Engineer: The target is a Fibrobacter protein of the WXG100 family, or possibly one domain of it: MAFFTKSNLEDLRKEADQLSICVEHFLYAAEHIPESDWKTKGFYDNCIEKCNGRLKAIHFLMESIRRGRPVTEEELEESRELEDEKLSKLTKNAK

The starting nanobody is: QVQLVETGGGLVQPGGSLRLSCTASGFTFRYALMNWVRQAPGKGLEWLSGIFYDDKDTYYADSVKGRFTISRDNAKNTLYLQMNSLQPDDTAVYFCAKGPFVMPSEDGDPDFAIWGQGTQVTVSS

Modelled complex:
Amino acid sequence: MAFFTKSNLEDLRKEADQLSICVEHFLYAAEHIPESDWKTKGFYDNCIEKCNGRLKAIHFLMESIRRGRPVTEEELEESRELEDEKLSKLTKNAK
Amino acid sequence: QVQLVETGGGLVQPGGSLRLSCTASGFTFRYALMNWVRQAPGKGLEWLSGIFYDDKDTYYADSVKGRFTISRDNAKNTLYLQMNSLQPDDTAVYFCAKGPFVMPSEDGDPDFAIWGQGTQVTVSS
Repeated sequence: MAFFTKSNLEDLRKEADQLSICVEHFLYAAEHIPESDWKTKGFYDNCIEKCNGRLKAIHFLMESIRRGRPVTEEELEESRELEDEKLSKLTKNAK
Repeated sequence: QVQLVETGGGLVQPGGSLRLSCTASGFTFRYALMNWVRQAPGKGLEWLSGIFYDDKDTYYADSVKGRFTISRDNAKNTLYLQMNSLQPDDTAVYFCAKGPFVMPSEDGDPDFAIWGQGTQVTVSS
């Protein structure tokens, strides 16, 4: 399998760094929204949840690569669309 | 003036336990992804554990899973590592680090933007 080139891993690392920065900004923004503005606060909470889900997916993919287990392009694309709870299905087994 | 300070290292007998602490300043700790990493004598950096913004999303390297527990106290800006069943191979300098839990960059080692000074853990009879 040639899916795990150095370039592919570097792209995942860059995405994770960007997501981490975005989450910090969203967390800051959410803290400065009044509790009464639940729609705006809900929007930021949803953004944070999606970014965290992708961060967990990237961590799992990189852990799998570090253990020497291949990850296909389909698994990468599927993980970009999954929520946190659904992402665990990619491992099939308990850690 | 971002700073991470590790404490709690020391000499312990095999099978013993230690709890490491990492006090953060100069950034908003409660927003940060936090990690523990170690470097054994003459070896590269080894990522051990990571924790998300809450204390329920935790991750561990296979080498420490079941023996080490990461936790955080956001009110005290402090990250913890409880280490049980320590063995001589756990002898290393332990660092805390801020950033996502991903494979290292081009160097092959973990590459976090912010690192502590480290605390020495020695496991010996």

How does it sit?

Analyst: It lies against the target's helices. Numbering each chain sequentially, without an antibody scheme, CDR1 meets the target from Ser20 to Glu31, CDR2 mainly covers Asn52 to His59, and CDR3 reaches from Arg13 across to Arg66. All structures and outcomes here are computed, and none is confirmed by measurement.

Engineer: Should I prioritize phenylalanine 101 to proline, in CDR3?

Analyst: Yes, predicted binding rises. The phenyl ring rests against target His59, whereas proline hydrogen-bonds to it through the backbone, perhaps by constraining the loop favorably. Binder Tyr53 also gains a hydrogen bond to target Asn52. This mutant becomes the incumbent, the design that further mutations build on and are compared with.

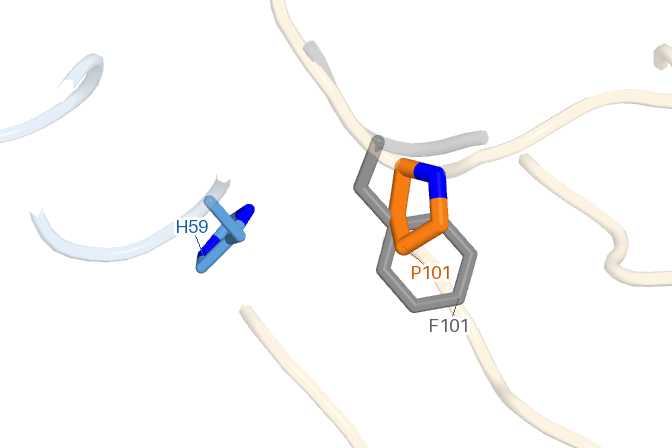
Phenylalanine 101 to proline beside target His59, with the old side chain gray, the new orange and target residues blue. The close-ups each come from a single predicted structure, whose polar contacts are dashed; the text counts only contacts that most of the models share.

Engineer: Would tyrosine 53 to histidine, with serine 105 to leucine, compromise the hold?

Analyst: Unlikely; the hold is predicted to tighten, and both carry forward. In CDR2, His53 keeps the contact with target Leu27 and the bond to Asn52. In CDR3, serine only grazes target Arg13, while leucine finds a hydrophobic partner in Leu9. Either mutation could be responsible.

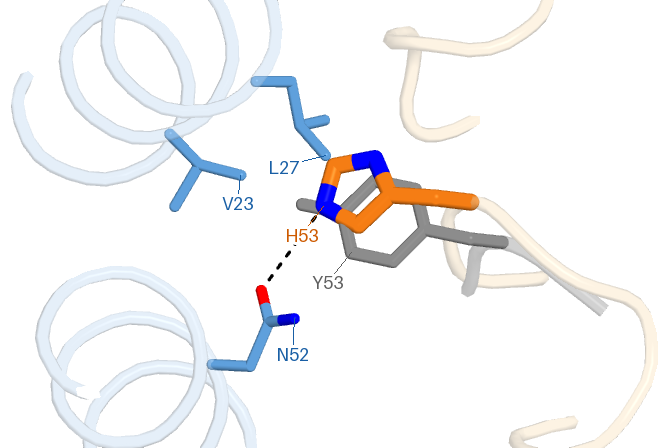
Tyrosine 53 to histidine, with target Val23, Leu27 and Asn52.

Engineer: Suppose someone changes aspartate 57 to glutamate. Is that an upgrade?

Analyst: More of a wash in the predictions, so the incumbent stays. Either acid at this CDR2 position forms a salt bridge with target Lys56. Packing against that lysine is lost, while binder Asp111 gains a bridge to target Arg13.

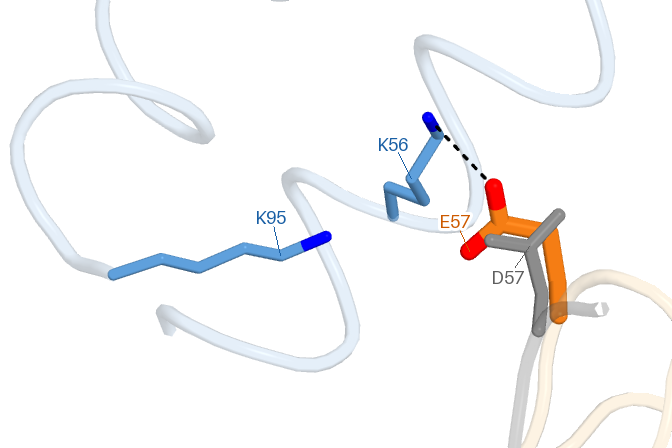
Aspartate 57 to glutamate, with target Lys56 and Lys95.

Engineer: What do tyrosine 31 to leucine and histidine 53 to leucine do to the complex?

Analyst: They are predicted to weaken it greatly. In CDR1, Tyr31 lies across target Glu24, Leu27, Tyr28 and Glu31, hydrogen-bonding to the last, while binder His53 bonds to target Asn52. Leucine side chains can make neither bond, but the mutant has no reliable modelled placement, so that explanation is tentative.

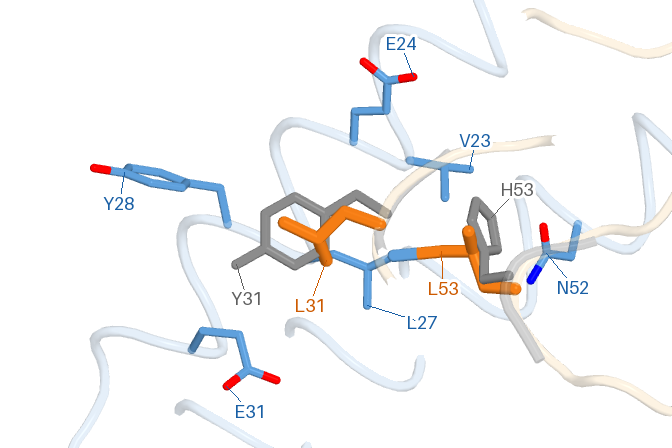
Tyrosine 31 and histidine 53 to leucine, with target Val23, Glu24, Leu27, Tyr28, Glu31 and Asn52.

Engineer: Does leucine 33 to histidine, in CDR1, deserve priority?

Analyst: Yes, computed binding improves, making this the incumbent. Leucine simply touches target Ser20. Histidine hydrogen-bonds to target Ser20 and Asn52 and also nestles against Val23 and Leu55. A polar ring seems to suit this mixed surface, although binder Pro101 loses its backbone bond.

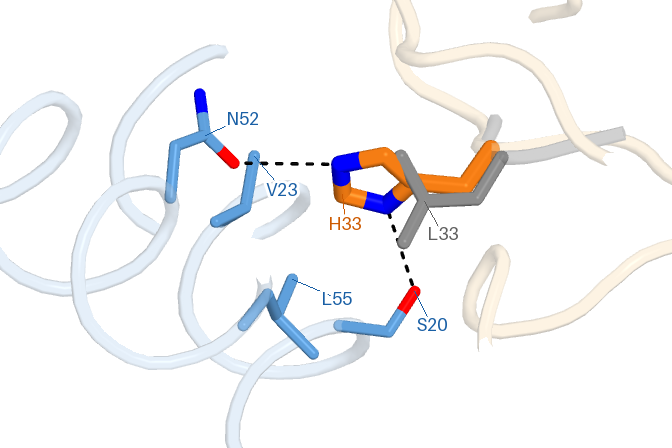
Leucine 33 to histidine, with target Ser20, Val23, Asn52 and Leu55.

Engineer: Would proline 100 to tryptophan, plus proline 104 to glutamine, loosen the hold?

Analyst: Yes, the predicted loss is large. In CDR3, Pro100 fits against target Ala16, Asp17 and Ser20; tryptophan keeps Ala16 but turns to Leu55 and His59. Binder His33 loses its bond to target Ser20, possibly because of the added bulk. Position 104 makes only glancing contact either way, though its mutation may contribute.

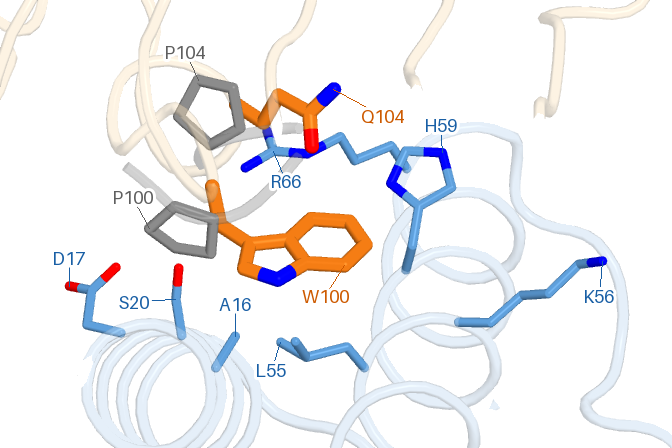
Proline 100 to tryptophan and proline 104 to glutamine, with target Ala16, Asp17, Ser20, Leu55, His59 and Arg66.

Engineer: Suppose we take histidine 33 to valine. An upgrade?

Analyst: No, a steep predicted downgrade. Short, nonpolar valine makes no lasting contact, giving up the bonds to target Ser20 and Asn52 and the surrounding packing. Contacts gained elsewhere apparently cannot compensate.

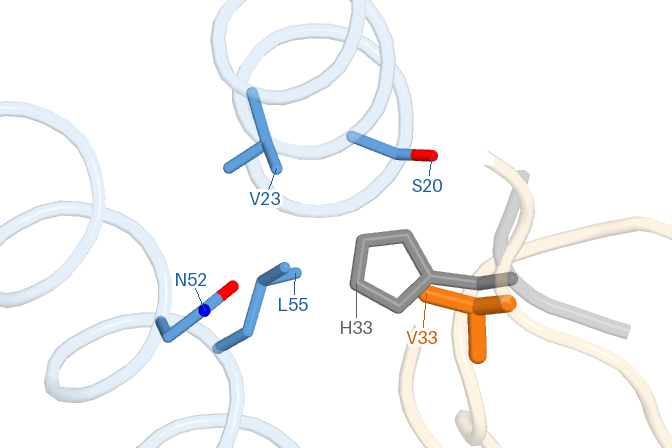
Histidine 33 to valine, with target Ser20, Val23, Asn52 and Leu55.

Engineer: How do tyrosine 31 to methionine and histidine 33 to leucine affect the complex?

Analyst: They sharply reduce its predicted strength. Methionine covers the same target residues as tyrosine but lacks the hydrogen bond to Glu31, and leucine retains only packing against target Ser20. Leucine has already trailed histidine here, so methionine's share is unclear.

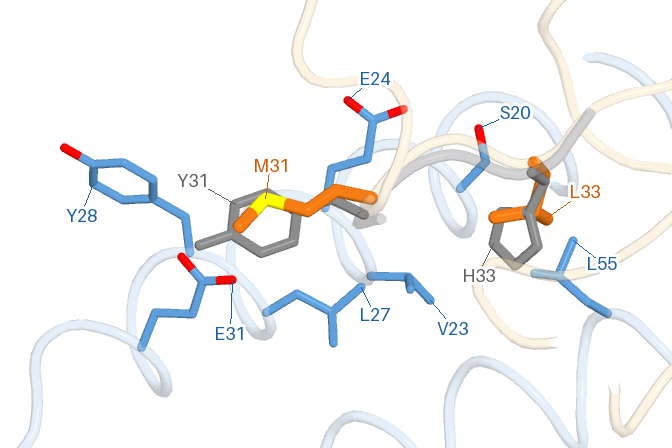
Tyrosine 31 to methionine and histidine 33 to leucine, with target Ser20, Glu24, Leu27, Tyr28 and Glu31.

Engineer: Should I prioritize tyrosine 59 to serine with lysine 98 to histidine?

Analyst: No particular reason; expected binding is about level, and neither is kept. In CDR2, serine still touches target His59. In CDR3, histidine replaces the salt bridge to target Glu24 with a hydrogen bond. Retaining both partners may cushion the change.

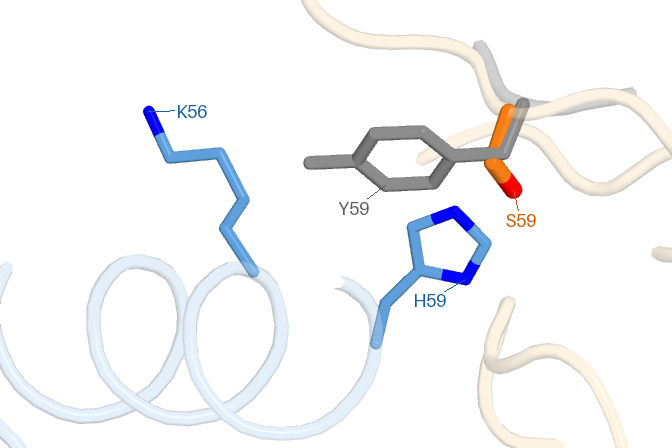
Tyrosine 59 to serine, with target Lys56 and His59.

Engineer: Would tyrosine 31 to valine compromise the hold?

Analyst: Yes, the modelled hold weakens. Valine still meets target Glu24 and Leu27 but loses Tyr28 and Glu31, hydrogen bond included. Tyrosine's reach along this helix appears to matter.

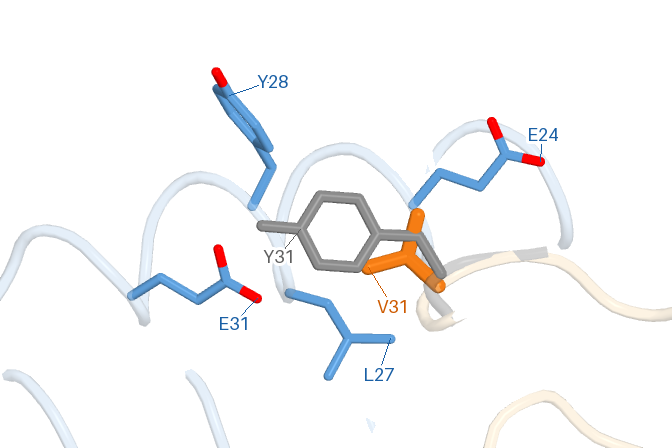
Tyrosine 31 to valine, with target Glu24, Leu27, Tyr28 and Glu31.

Engineer: Suppose aspartate 57 to glutamate goes into the present incumbent. Is that an upgrade?

Analyst: No, a predicted wash, and aspartate stays. Glutamate preserves both the salt bridge and the packing with target Lys56, suggesting that the flexible lysine accommodates either length of acid.

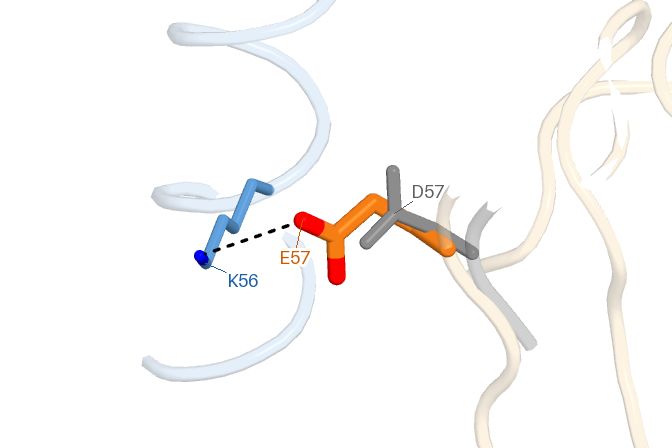
Aspartate 57 to glutamate, with target Lys56.

Engineer: What do valine 102 to isoleucine and methionine 103 to alanine do to the complex?

Analyst: Nothing notable to its computed strength, so the incumbent stands. Isoleucine keeps target Ala16, Ile58 and His59, drops Met62 and adds a backbone hydrogen bond to Arg13. Alanine trades packing against target Glu63 and Arg66 for a backbone bond to Arg66. These CDR3 exchanges may cancel out.

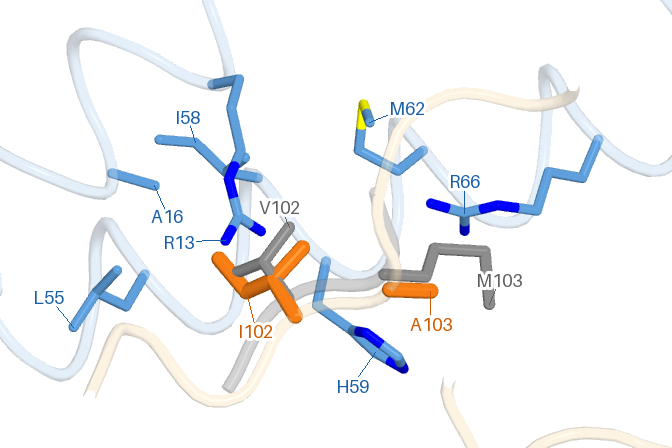
Valine 102 to isoleucine and methionine 103 to alanine, with target Arg13, Ala16, Ile58, His59, Met62 and Arg66.

Engineer: Is tyrosine 31 to arginine, with histidine 33 to phenylalanine, one to prioritize?

Analyst: No, predicted binding falls. Arginine keeps most of tyrosine's packing and forms a salt bridge with target Glu31. Phenylalanine packs as histidine does but cannot hydrogen-bond to target Ser20 or Asn52. That is a plausible cost, though this mutant cannot separate the two effects.

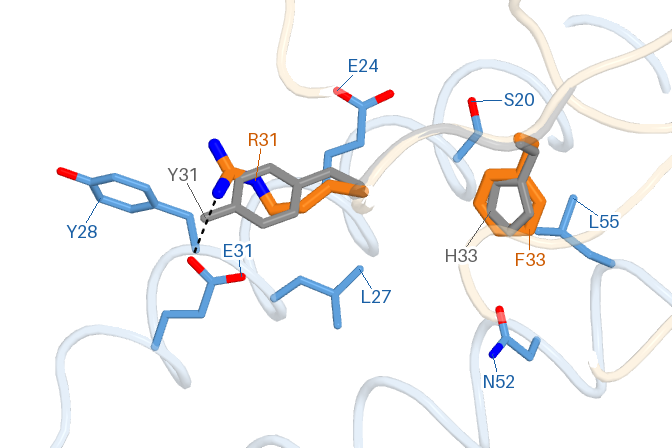
Tyrosine 31 to arginine and histidine 33 to phenylalanine, with the old binder overlaid on the new pose near target Ser20, Glu24, Glu31 and Asn52.

Engineer: Would tyrosine 31 to glycine loosen the hold?

Analyst: Yes, that is the prediction. Glycine makes a backbone-to-backbone hydrogen bond with target Glu24, but the ring's packing and the bond to Glu31 disappear. Binder His53 also loses touch with target Leu27.

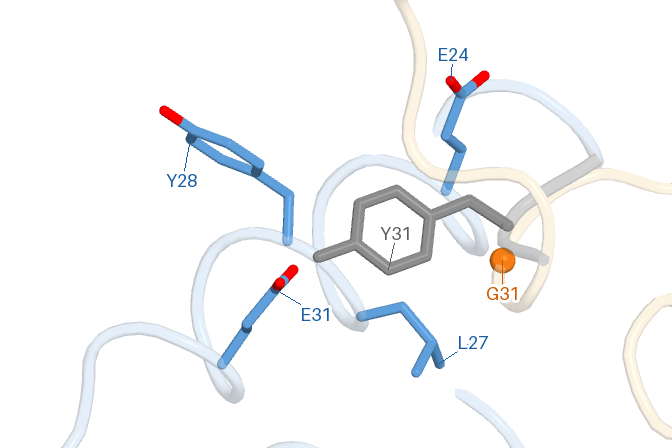
Tyrosine 31 to glycine, with target Glu24, Leu27, Tyr28 and Glu31.

Engineer: Suppose someone combines histidine 33 to asparagine with aspartate 55 to glycine. An upgrade?

Analyst: Yes, a predicted upgrade, and both join the incumbent. Asparagine sheds histidine's packing and its bond to target Asn52 but keeps the bond to Ser20, hinting that this is the one that counts. Binder Asp107 gains a salt bridge to target Arg66. Position 55, in CDR2, has no stable contact before or after, yet glycine might ease the loop's turn, so neither mutation gets sole credit.

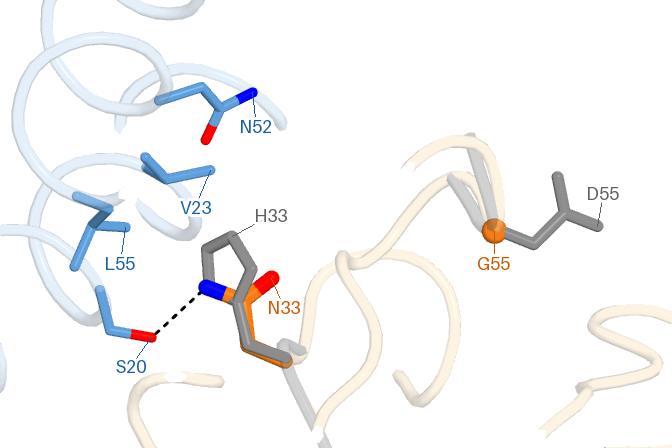
Histidine 33 to asparagine and aspartate 55 to glycine, with target Ser20, Val23, Asn52 and Leu55.

Engineer: What does valine 102 to proline do to the complex?

Analyst: It is expected to weaken it severely. Valine now touches target Leu55 and His59, and proline keeps only His59. Neighboring binder Met103 loses its backbone bond to that histidine, so proline may distort this stretch of CDR3.

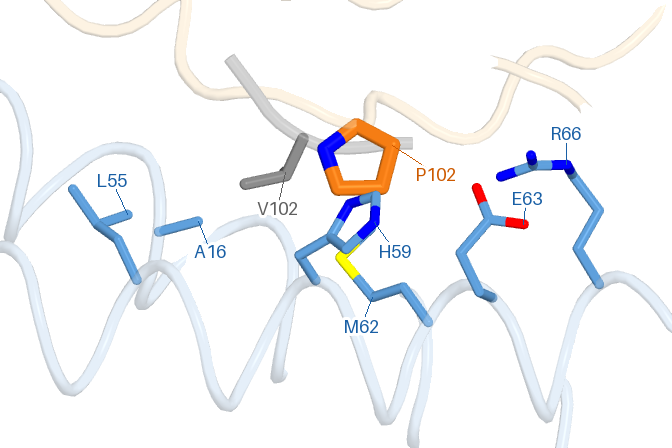
Valine 102 to proline, with target Leu55, His59 and Met62.

Engineer: Should I prioritize phenylalanine 52 to glutamate with proline 100 to asparagine?

Analyst: No, predicted binding drops steeply. In CDR2, Phe52 spans target Asn52, Leu55 and Lys56; glutamate retains only Asn52 and probably suits the hydrophobic part poorly. Asparagine gains a hydrogen bond to target Asp17 but loses Ser20. Either mutation could drive the decline.

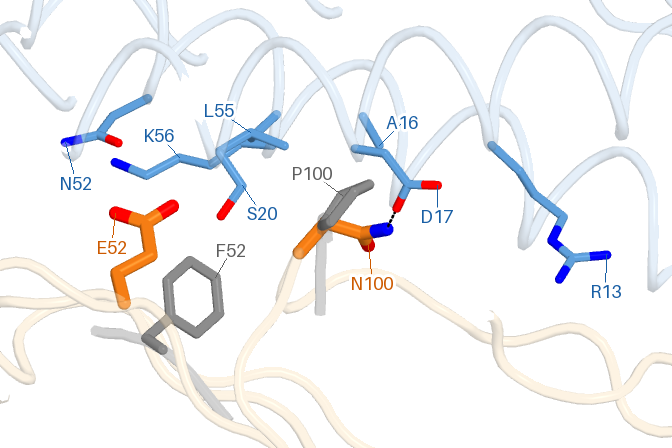
Phenylalanine 52 to glutamate and proline 100 to asparagine, with target Ala16, Asp17, Ser20, Asn52, Leu55 and Lys56.

Engineer: Which design comes out best?

Analyst: The one carrying Asn33, His53, Gly55, Pro101 and Leu105. It has a confidently modelled interface and is predicted to bind far better than the start: QVQLVETGGGLVQPGGSLRLSCTASGFTFRYANMNWVRQAPGKGLEWLSGIFHDGKDTYYADSVKGRFTISRDNAKNTLYLQMNSLQPDDTAVYFCAKGPPVMPLEDGDPDFAIWGQGTQVTVSS

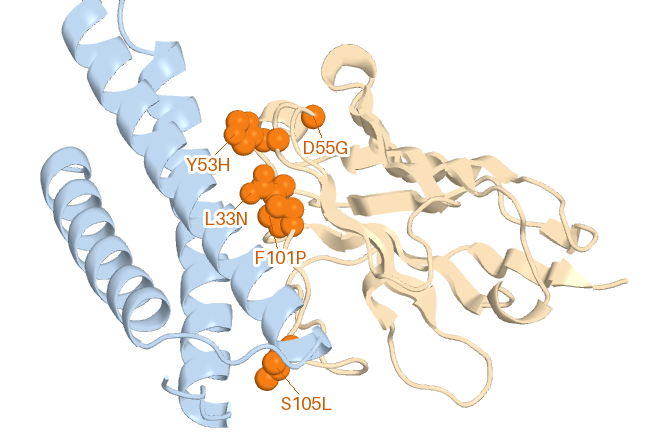
The final complex, with the target pale blue, the binder pale orange and side chains that differ from the start as orange spheres.

Engineer: So what does this target want from a binder?

Analyst: In CDR1, the predictions favor tyrosine at 31, spanning target Glu24 to Glu31, and a polar side chain at 33 that hydrogen-bonds to target Ser20. In CDR2, they favor either acid at 57 for target Lys56 and, judging from paired mutations, an aromatic ring at 52 against target Leu55 and a partner for target Asn52 at 53.

In CDR3, they favor proline at 101 and a branched hydrophobic residue at 102 beside target His59. Compact Pro100 near target Ala16, and Leu105 against target Leu9, also belong to the best design, though their support comes from paired mutations. Binder positions 59, 98 and 103 appear more tolerant. The predictions argue against shrinking Tyr31, making position 33 nonpolar or putting proline at 102 and, less certainly, against bulk at 100 or an acid at 52.